Mutating a nanobody against a DUF6876 family protein

The target is a DUF6876 family protein from Weeksellaceae, and the sequence used here may be just one domain of it.

Target sequence: MTIHLTTTLHHFLQCNHAFWIAEFILLMQSKPEVIAEPFQVWKFLRLPNSLFQIKLEDGNRNIIIIHHKHWEVPSIYECEIWFENNVLYLPHER

Starting nanobody: QVQLVESGGGLVQAGGSLRLSCAASGFTFSDNSTAWYRQAPGKEREWVAAIVSDGGNIRYADSVKGRFTISRDNAKNTVYLQMNSLKPEDTAVYYCNVLDLDESGNLTPYWGQGTQVTVSA

Predicted starting complex, target first:
């Protein structure tokens, strides 16, 4: 499965050393409960002790997946990234 | 056209070592995120180690930190996983993964065929 990163998102991830976010979202598409959602809202929130909470919502605030990941050198405190039609982008680009 | 060929798996006793290789062709390896994953029988595929494209940062799963070392030789287009102090719970099929980001912003995953690692007690 190939996904497209908008130029704006690509620059944002590059500047924040956060390409793992796009990589994570891409690989999560192998899960049936994820790929079944045509409009995906991915929310990343930094928690104490270098832990990140990752939530997938369906655009109606229904939570599909909650995942936690240790990210020891994050420059991001929180962000929201949208995915539809195999395009990954920031909310303000819509 | 992109090919990943894994080698170096096998049977080893607990406490032993193995070195996995993943030779890539069909693209330039230096700008890609590369990773090792593993899948034990009856379990989901899990991430083991990665070299991330943004700055070449190296990351390990907690279960392998201090025992495994990922490295890359860009001249040979090859990624390695040095596995030391192996435990029976490291028994799995190990997969090489490359994420290719092209000039147009398209991100495509490539996977090797996997190589079996079996660690006997």
């Amino acid at each position: 499965m190939t996904i497209h990163l908008t130029t704006t998102l690509h620059h944002f991830l590059q500047c924040n050393h956060a390409f793992w976010i796009a990589e994570f979202i891409l690989l999560m598409q192998s899960k049936p409960e994820v790929i079944a959602e045509p409009f995906q809202v991915w929310k990343f929130l930094r928690l104490p002790n270098s832990l990140f909470q990752i939530k997938l919502e369906d655009g109606n605030r229904n939570i599909i997946i909650i995942h936690h990941k240790h990210w020891e050198v994050p420059s991001i405190y929180e962000c929201e990234i949208w995915f539809e039609n195999n395009v990954l982008y920031l909310p303000h680009e819509r | 056209q992109v090919q990943l060929v894994e080698s170096g798996g096998g049977l080893v006793q607990a406490g032993g070592s193995l070195r996995l290789s993943c030779a890539a062709s069909g693209f330039t390896f230096s700008d890609n995120s590369t990773a090792w994953y593993r899948q034990a029988p009856g379990k989901e595929r899990e991430w083991v180690a990665a070299i991330v494209s943004d700055g070449g940062n190296i990351r390990y799963a907690d279960s392998v930190k201090g025992r495994f070392t990922i490295s890359r030789d860009n001249a040979k287009n090859t990624v390695y996983l040095q596995m030391n102090s192996l435990k029976p719970e490291d028994t799995a099929v190990y997969y090489c993964n490359v994420l290719d980001l092209d000039e147009s912003g398209n991100l495509t995953p490539y996977w090797g065929q996997g190589t079996q690692v079996t660690v006997s007690a």

The site takes in the target's N-terminal strand (around I3 to L5), a helical face running from F19 to L26, and a loop carrying W71. At the start, the nanobody's CDR3 lies along the strand and helix, while CDR1 and CDR2 reach the helix and loop. Numbering runs sequentially along each chain, without an antibody scheme. Every structure and binding effect here is computed, and none is measured. Mutations are always in the nanobody, and each candidate is compared with the parent, meaning the best design so far.

1. The first candidate carries S104→D and N106→I in CDR3. S104 hydrogen-bonds through its backbone to target H4, while N106 bonds to H4 and rests against T2. Given these mutations, binding is expected to weaken, so the parent stays. D104 only grazes H4, I106 packs there without a hydrogen bond, and nanobody T108 loses its bond to T2. This edge of the strand seems to favor polar pairing.

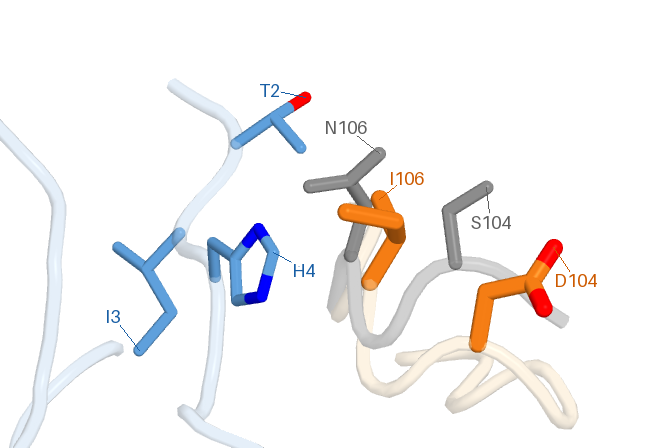
N106→I and S104→D beside target T2, I3 and H4, with old side chains gray, new ones orange and target residues blue. Throughout, dashed lines are the polar contacts of just the one model drawn; the text goes by what most predictions agree on, which may be fewer bonds.

2. Consider L107→K with P109→V in CDR3. L107 pairs its backbone with target I3 and nestles among I3, L5, A22 and L26; P109 also leans on L26. Predicted affinity falls far below the parent's, and both are dropped. No reliable bound arrangement emerges. A charge in that greasy pocket is a plausible cause, though losing the proline may contribute.

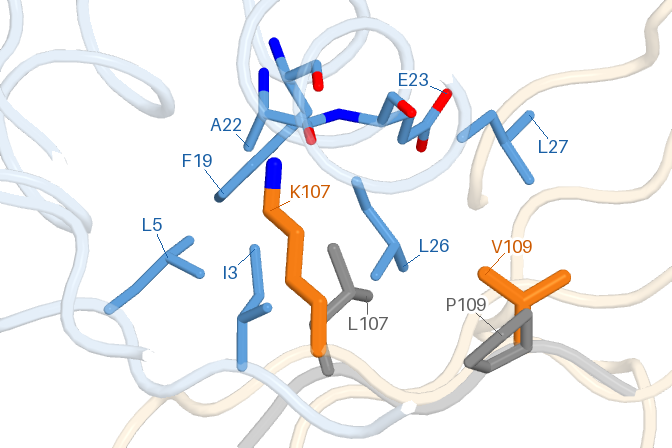
L107→K and P109→V overlaid on the parent's pose, near target I3, L5, A22 and L26.

3. Next come D54→S in CDR2 and G105→P in CDR3. D54 touches target F19 and bonds to its backbone, and G105 makes a backbone pairing with L5. The candidate is predicted to bind far less strongly, leaving the parent in place. It cannot be docked with confidence. Proline has no backbone NH and could disrupt the strand pairing, while serine may be too short to replace aspartate.

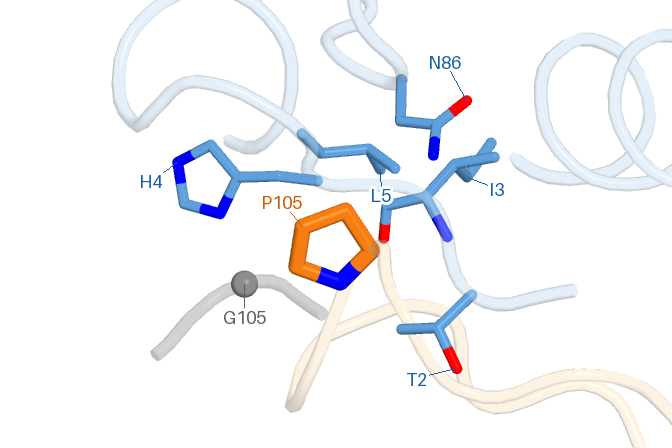
G105→P overlaid on the parent's pose, alongside target T2 to L5.

4. D54→T again replaces the contact with target F19, this time with L99→K in CDR3, where leucine lies against E23. Modelled affinity sinks far below the parent's, and neither is kept. Lysine near a glutamate sounds attractive, but no trustworthy complex forms to show a salt bridge. Lost nonpolar packing at 99 or the lost carboxylate at 54 could be responsible.

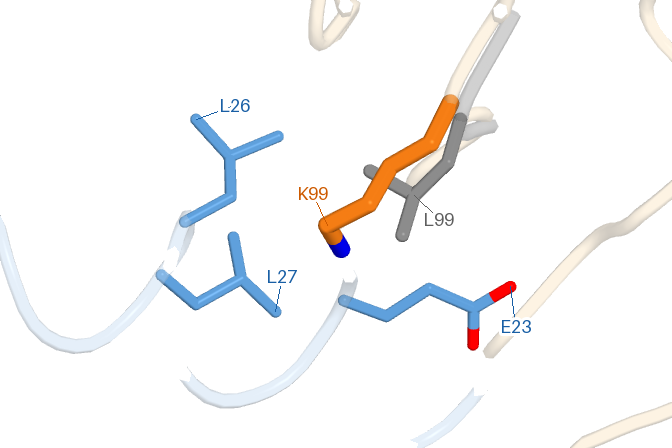
L99→K overlaid on the parent's pose, near target E23, L26 and L27.

5. V52→Y and D54→E both sit in CDR2. V52 has no lasting target contact, and D54 holds F19. Benchmarked against the parent, this candidate ranks higher for predicted binding and takes its place. Y52 packs on target W71, while E54 spreads over H17, A18 and F19, bonding to the backbone of the last two. Nanobody L107 also picks up E23. Both longer side chains appear to close gaps, although their contributions can't be separated.

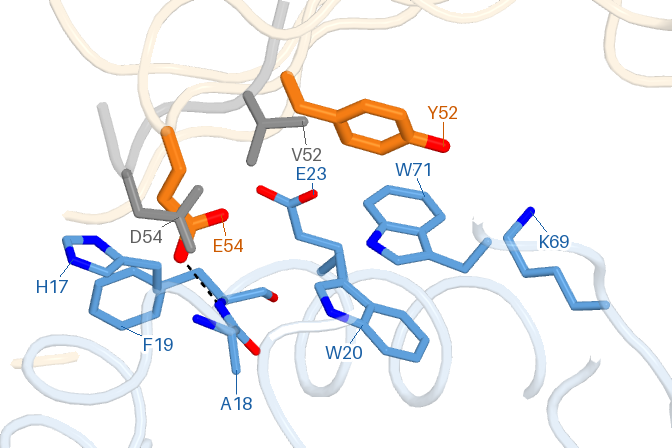
D54→E and V52→Y with target H17, A18, F19 and W71.

6. Y52→Q replaces the ring against target W71, and L107→H replaces the leucine among I3, A22, E23 and L26. With this pair, the expectation is greatly diminished binding, so the parent stands. The binding mode becomes uncertain. Either change could matter: glutamine gives up aromatic packing, and histidine brings a polar ring into a largely nonpolar pocket.

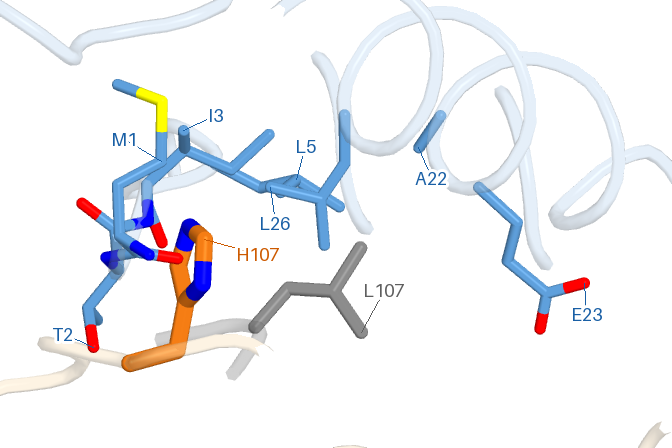
L107→H overlaid on the parent's pose, near target I3, A22, E23 and L26.

7. Now take G55→R in CDR2 with G105→L in CDR3. G55 makes no consistent contact, and G105 meets target L5 only through backbone. Predicted affinity is raised, and this becomes the parent. L105 preserves the backbone pairing and adds packing on L5, T7 and H10. R55 brushes H17, and nanobody L107 gains F19. Covering unused surface with leucine is the likelier explanation, but arginine may help too.

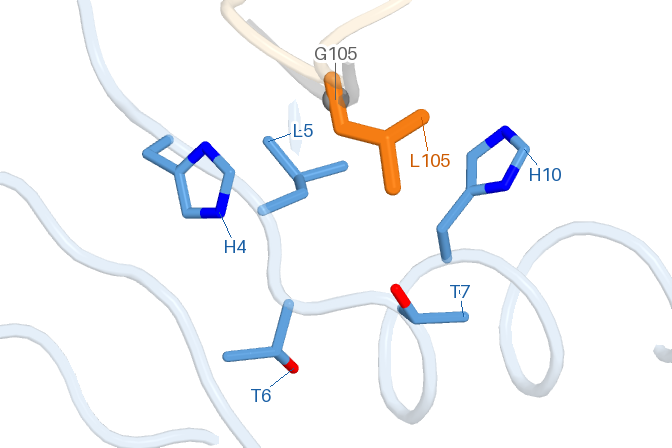
G105→L with target L5, T7 and H10.

8. This candidate combines N57→I in CDR2 with T108→S in CDR3. N57 just skims target V73, and T108 hydrogen-bonds to T2. It is modelled to bind more strongly than the parent, so both mutations carry forward. I57 packs on W71 and V73, and S108 keeps the T2 bond, although nanobody E54 stops packing on F19. A branched hydrocarbon against that nonpolar loop patch plausibly supplies the gain.

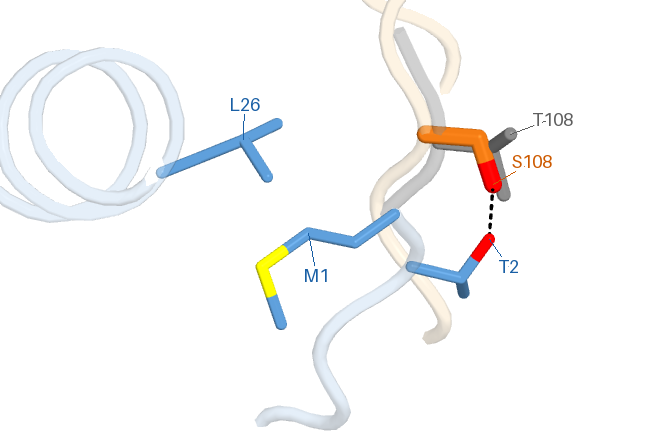
T108→S near target M1, T2 and L26.

9. T34→E changes a CDR1 residue with no regular target contact, and L99→Y changes the leucine now lying on target E23 and L27. Computed affinity slips below the parent's, and the pair is discarded. E34 stays out of contact, while Y99 trades L27 for L26. Among other shifts, nanobody S53 loses its bond to E23, and L101 and L107 leave F19. The larger ring may be unsettling its neighbors.

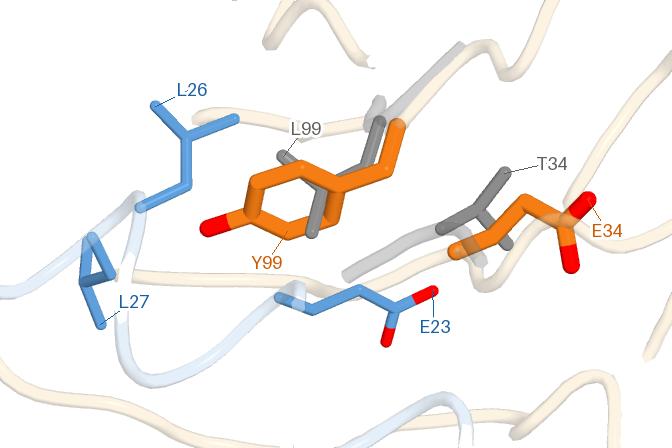
L99→Y and T34→E, with target E23, L26 and L27.

10. L99→Y is tried again on target E23 and L27, now with D31→I at another CDR1 position lacking steady contact. It ranks below the parent for predicted binding, so nothing changes. I31 finds no partner, Y99 again sits on E23 and L26, and nanobody S53 again loses E23. The repetition points toward tyrosine, without isolating it.

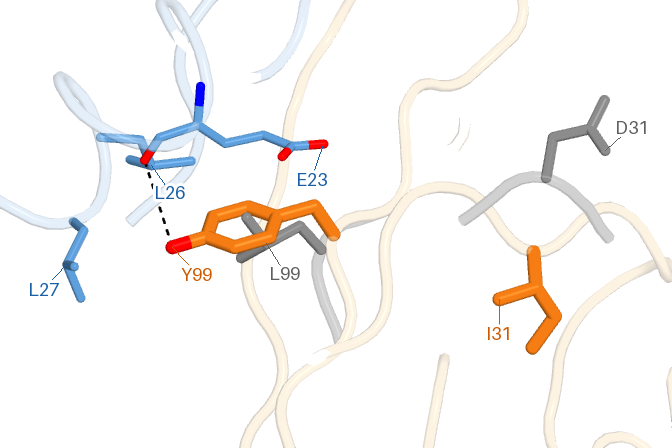
L99→Y and D31→I, with target E23, L26 and L27.

11. Here L99→Y comes with S53→R in CDR2, so both the leucine on target E23 and L27 and the serine bonded to E23 are replaced. Binding is expected to be about unaltered, and the parent is retained. R53 packs on F19 instead of pairing with E23, and Y99 covers E23 and L26. Nanobody E54 gains A18 and F19, while L107 loses F19. The extra CDR2 packing may offset a cost of tyrosine.

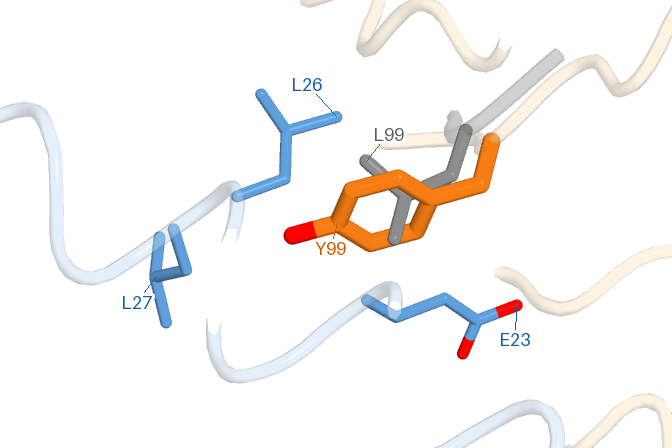
L99→Y facing target E23, L26 and L27.

12. Consider E54→Y with S104→E. In this parent, E54 rests on target H17 and bonds to it and to the F19 backbone, while S104 has its backbone bond to H4. Predicted affinity is lowered, and the parent stays. E104 keeps the H4 bond, but Y54 retains only packing on H17, which nanobody R55 no longer packs against. A new salt bridge from framework E44 to target K31 evidently doesn't compensate. The lost carboxylate bonds are the likely cost.

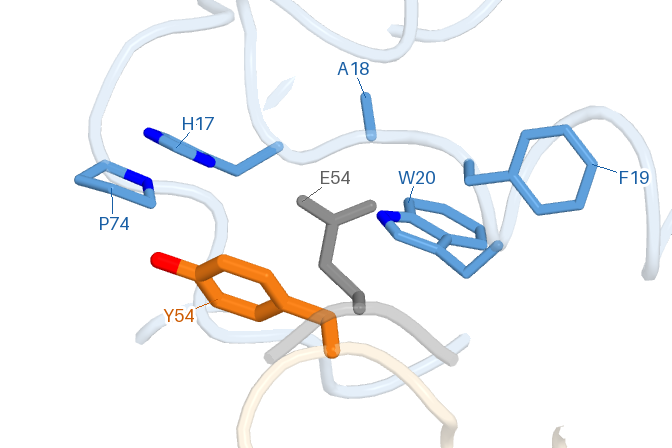
E54→Y near target H17, A18, F19 and W20.

13. Y52→W is paired with L101→R in CDR3. Y52 bonds to target K69 as well as packing on W71, and L101 touches F19. The candidate is predicted to bind less strongly and is set aside. W52 moves to W20 and E23, giving up both of tyrosine's partners. R101 still touches F19, but nanobody L107 doesn't. Tryptophan may fit the loop poorly, and a charge beside F19 may add to the loss.

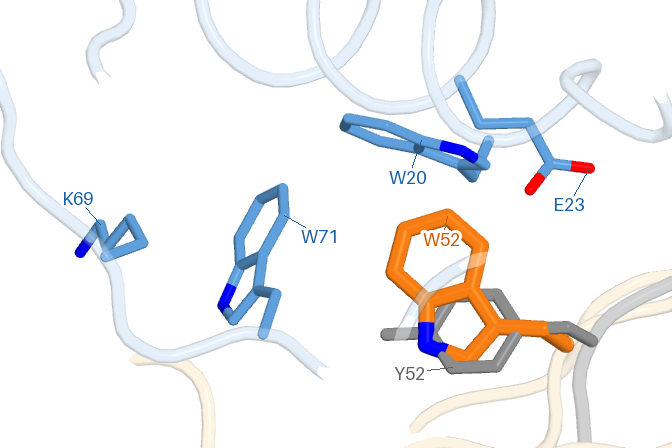
Y52→W with target W20, E23, K69 and W71.

14. Y52→Q and E54→M replace the residues holding target K69 and W71, and H17 and F19, respectively. Modelled affinity drops below the parent's, so neither survives. Q52 bonds to E23 as nanobody S53 loses that bond, M54 scarcely reaches Q14, and nanobody R59 loses its salt bridge to E72. CDR2 appears to loosen broadly. Since Q52 still allows a defined complex here, L107→H looks the likelier cause of candidate 6's collapse.

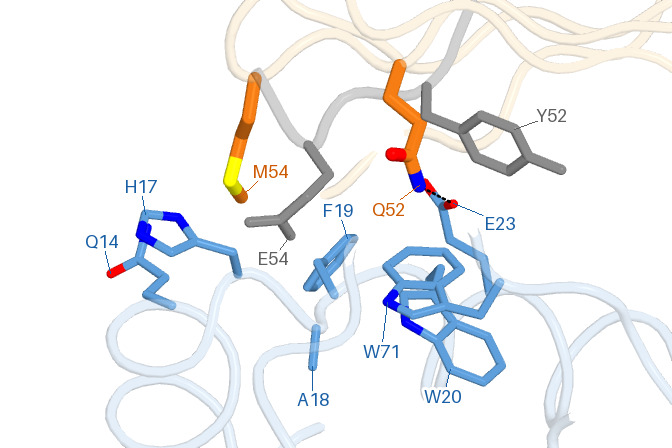
E54→M and Y52→Q with target Q14, H17, F19, E23 and W71.

15. R59→H changes the CDR2 residue salt-bridged to target E72, while L99→Y again replaces the leucine on E23 and L27. Against the parent, predicted binding ranks lower, and both are left behind. H59 packs on W71 without the bridge, and Y99 touches only L26. Nanobody E54 gains contacts with F19 and W20, but R55 comes off H17. Shorter, mostly neutral histidine is probably a poor substitute opposite E72, though tyrosine may share the blame.

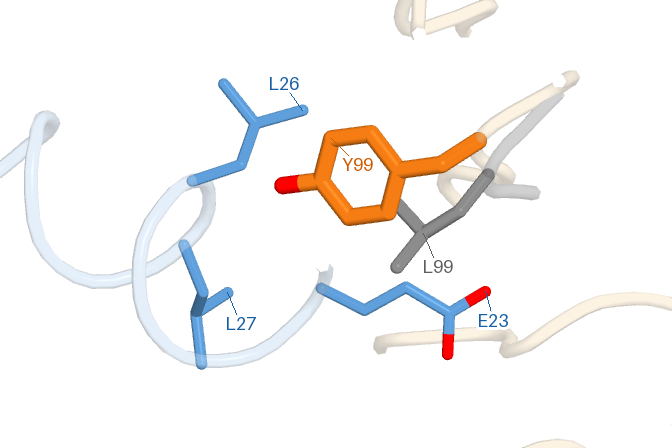
L99→Y beside target E23, L26 and L27.

16. Y52→I and E54→T put beta-branched residues in place of the tyrosine on target K69 and W71 and the glutamate on H17 and F19. Expected binding is sharply diminished, and the parent holds. I52 still touches W71 but cannot bond to K69, T54 hardly meets F19, and nanobody R55 loses its H17 packing. The shorter side chains seem to forfeit both reach and hydrogen bonds.

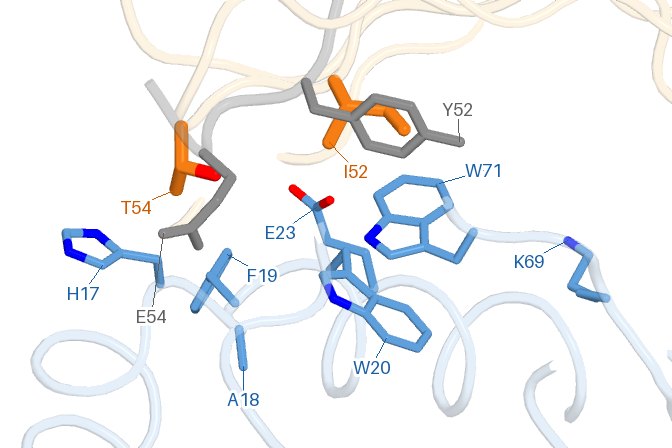
E54→T and Y52→I with target H17, F19, K69 and W71.

17. Take S104→G with L107→Q. S104 bonds through backbone to target H4; L107 pairs with I3 and packs among I3, F19, A22, E23 and L26. Predicted affinity is far lower, and the parent is kept. No dependable placement is found. Glycine may loosen CDR3, but this result matches the other polar replacements at 107, suggesting that the pocket needs a hydrophobic occupant.

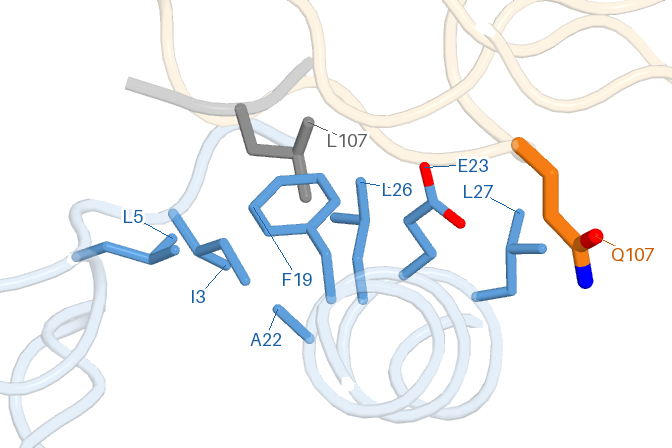
L107→Q overlaid on the parent's pose, near target I3, F19, A22, E23 and L26.

The best design overall is candidate 8, carrying V52→Y, D54→E, G55→R, N57→I, G105→L and T108→S. Its predicted binding is far better than the starting nanobody's, and its interface is modelled with confidence.

Final nanobody: QVQLVESGGGLVQAGGSLRLSCAASGFTFSDNSTAWYRQAPGKEREWVAAIYSERGIIRYADSVKGRFTISRDNAKNTVYLQMNSLKPEDTAVYYCNVLDLDESLNLSPYWGQGTQVTVSA

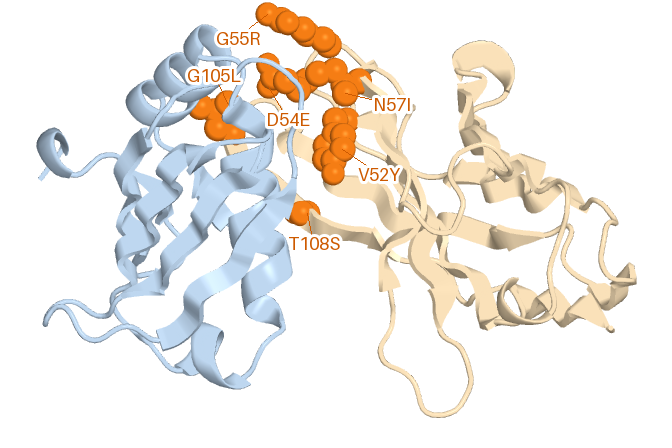
The whole final complex, with the target pale blue, the nanobody pale orange and side chains that differ from the start as orange spheres.

So what does this target want? The predictions favor a CDR3 that pairs its backbone with target I3 and L5. Leucine at nanobody 107 fills the pocket between strand and helix, and leucine at 105 covers target L5, T7 and H10. Polar side chains at 106 and 108 bond to target H4 and T2, while nanobody L99, L101 and P109 supply packing along the helix.

In CDR2, they favor tyrosine at 52 for target K69 and W71, glutamate at 54 for H17 and the F19 backbone, and a nonpolar residue at 57 for W71 and V73. Nanobody R55 adds a bond to target H17, R59 pairs with E72, and S53 joins CDR1's S33 in bonding to E23.

They argue against polar or charged residues at 107, proline at 105, and giving up Y52, the acid at 54 or the salt bridge at 59. At 99, neither lysine nor tyrosine appears in an improved candidate. Since every candidate changes two residues, these preferences for individual positions remain inferences.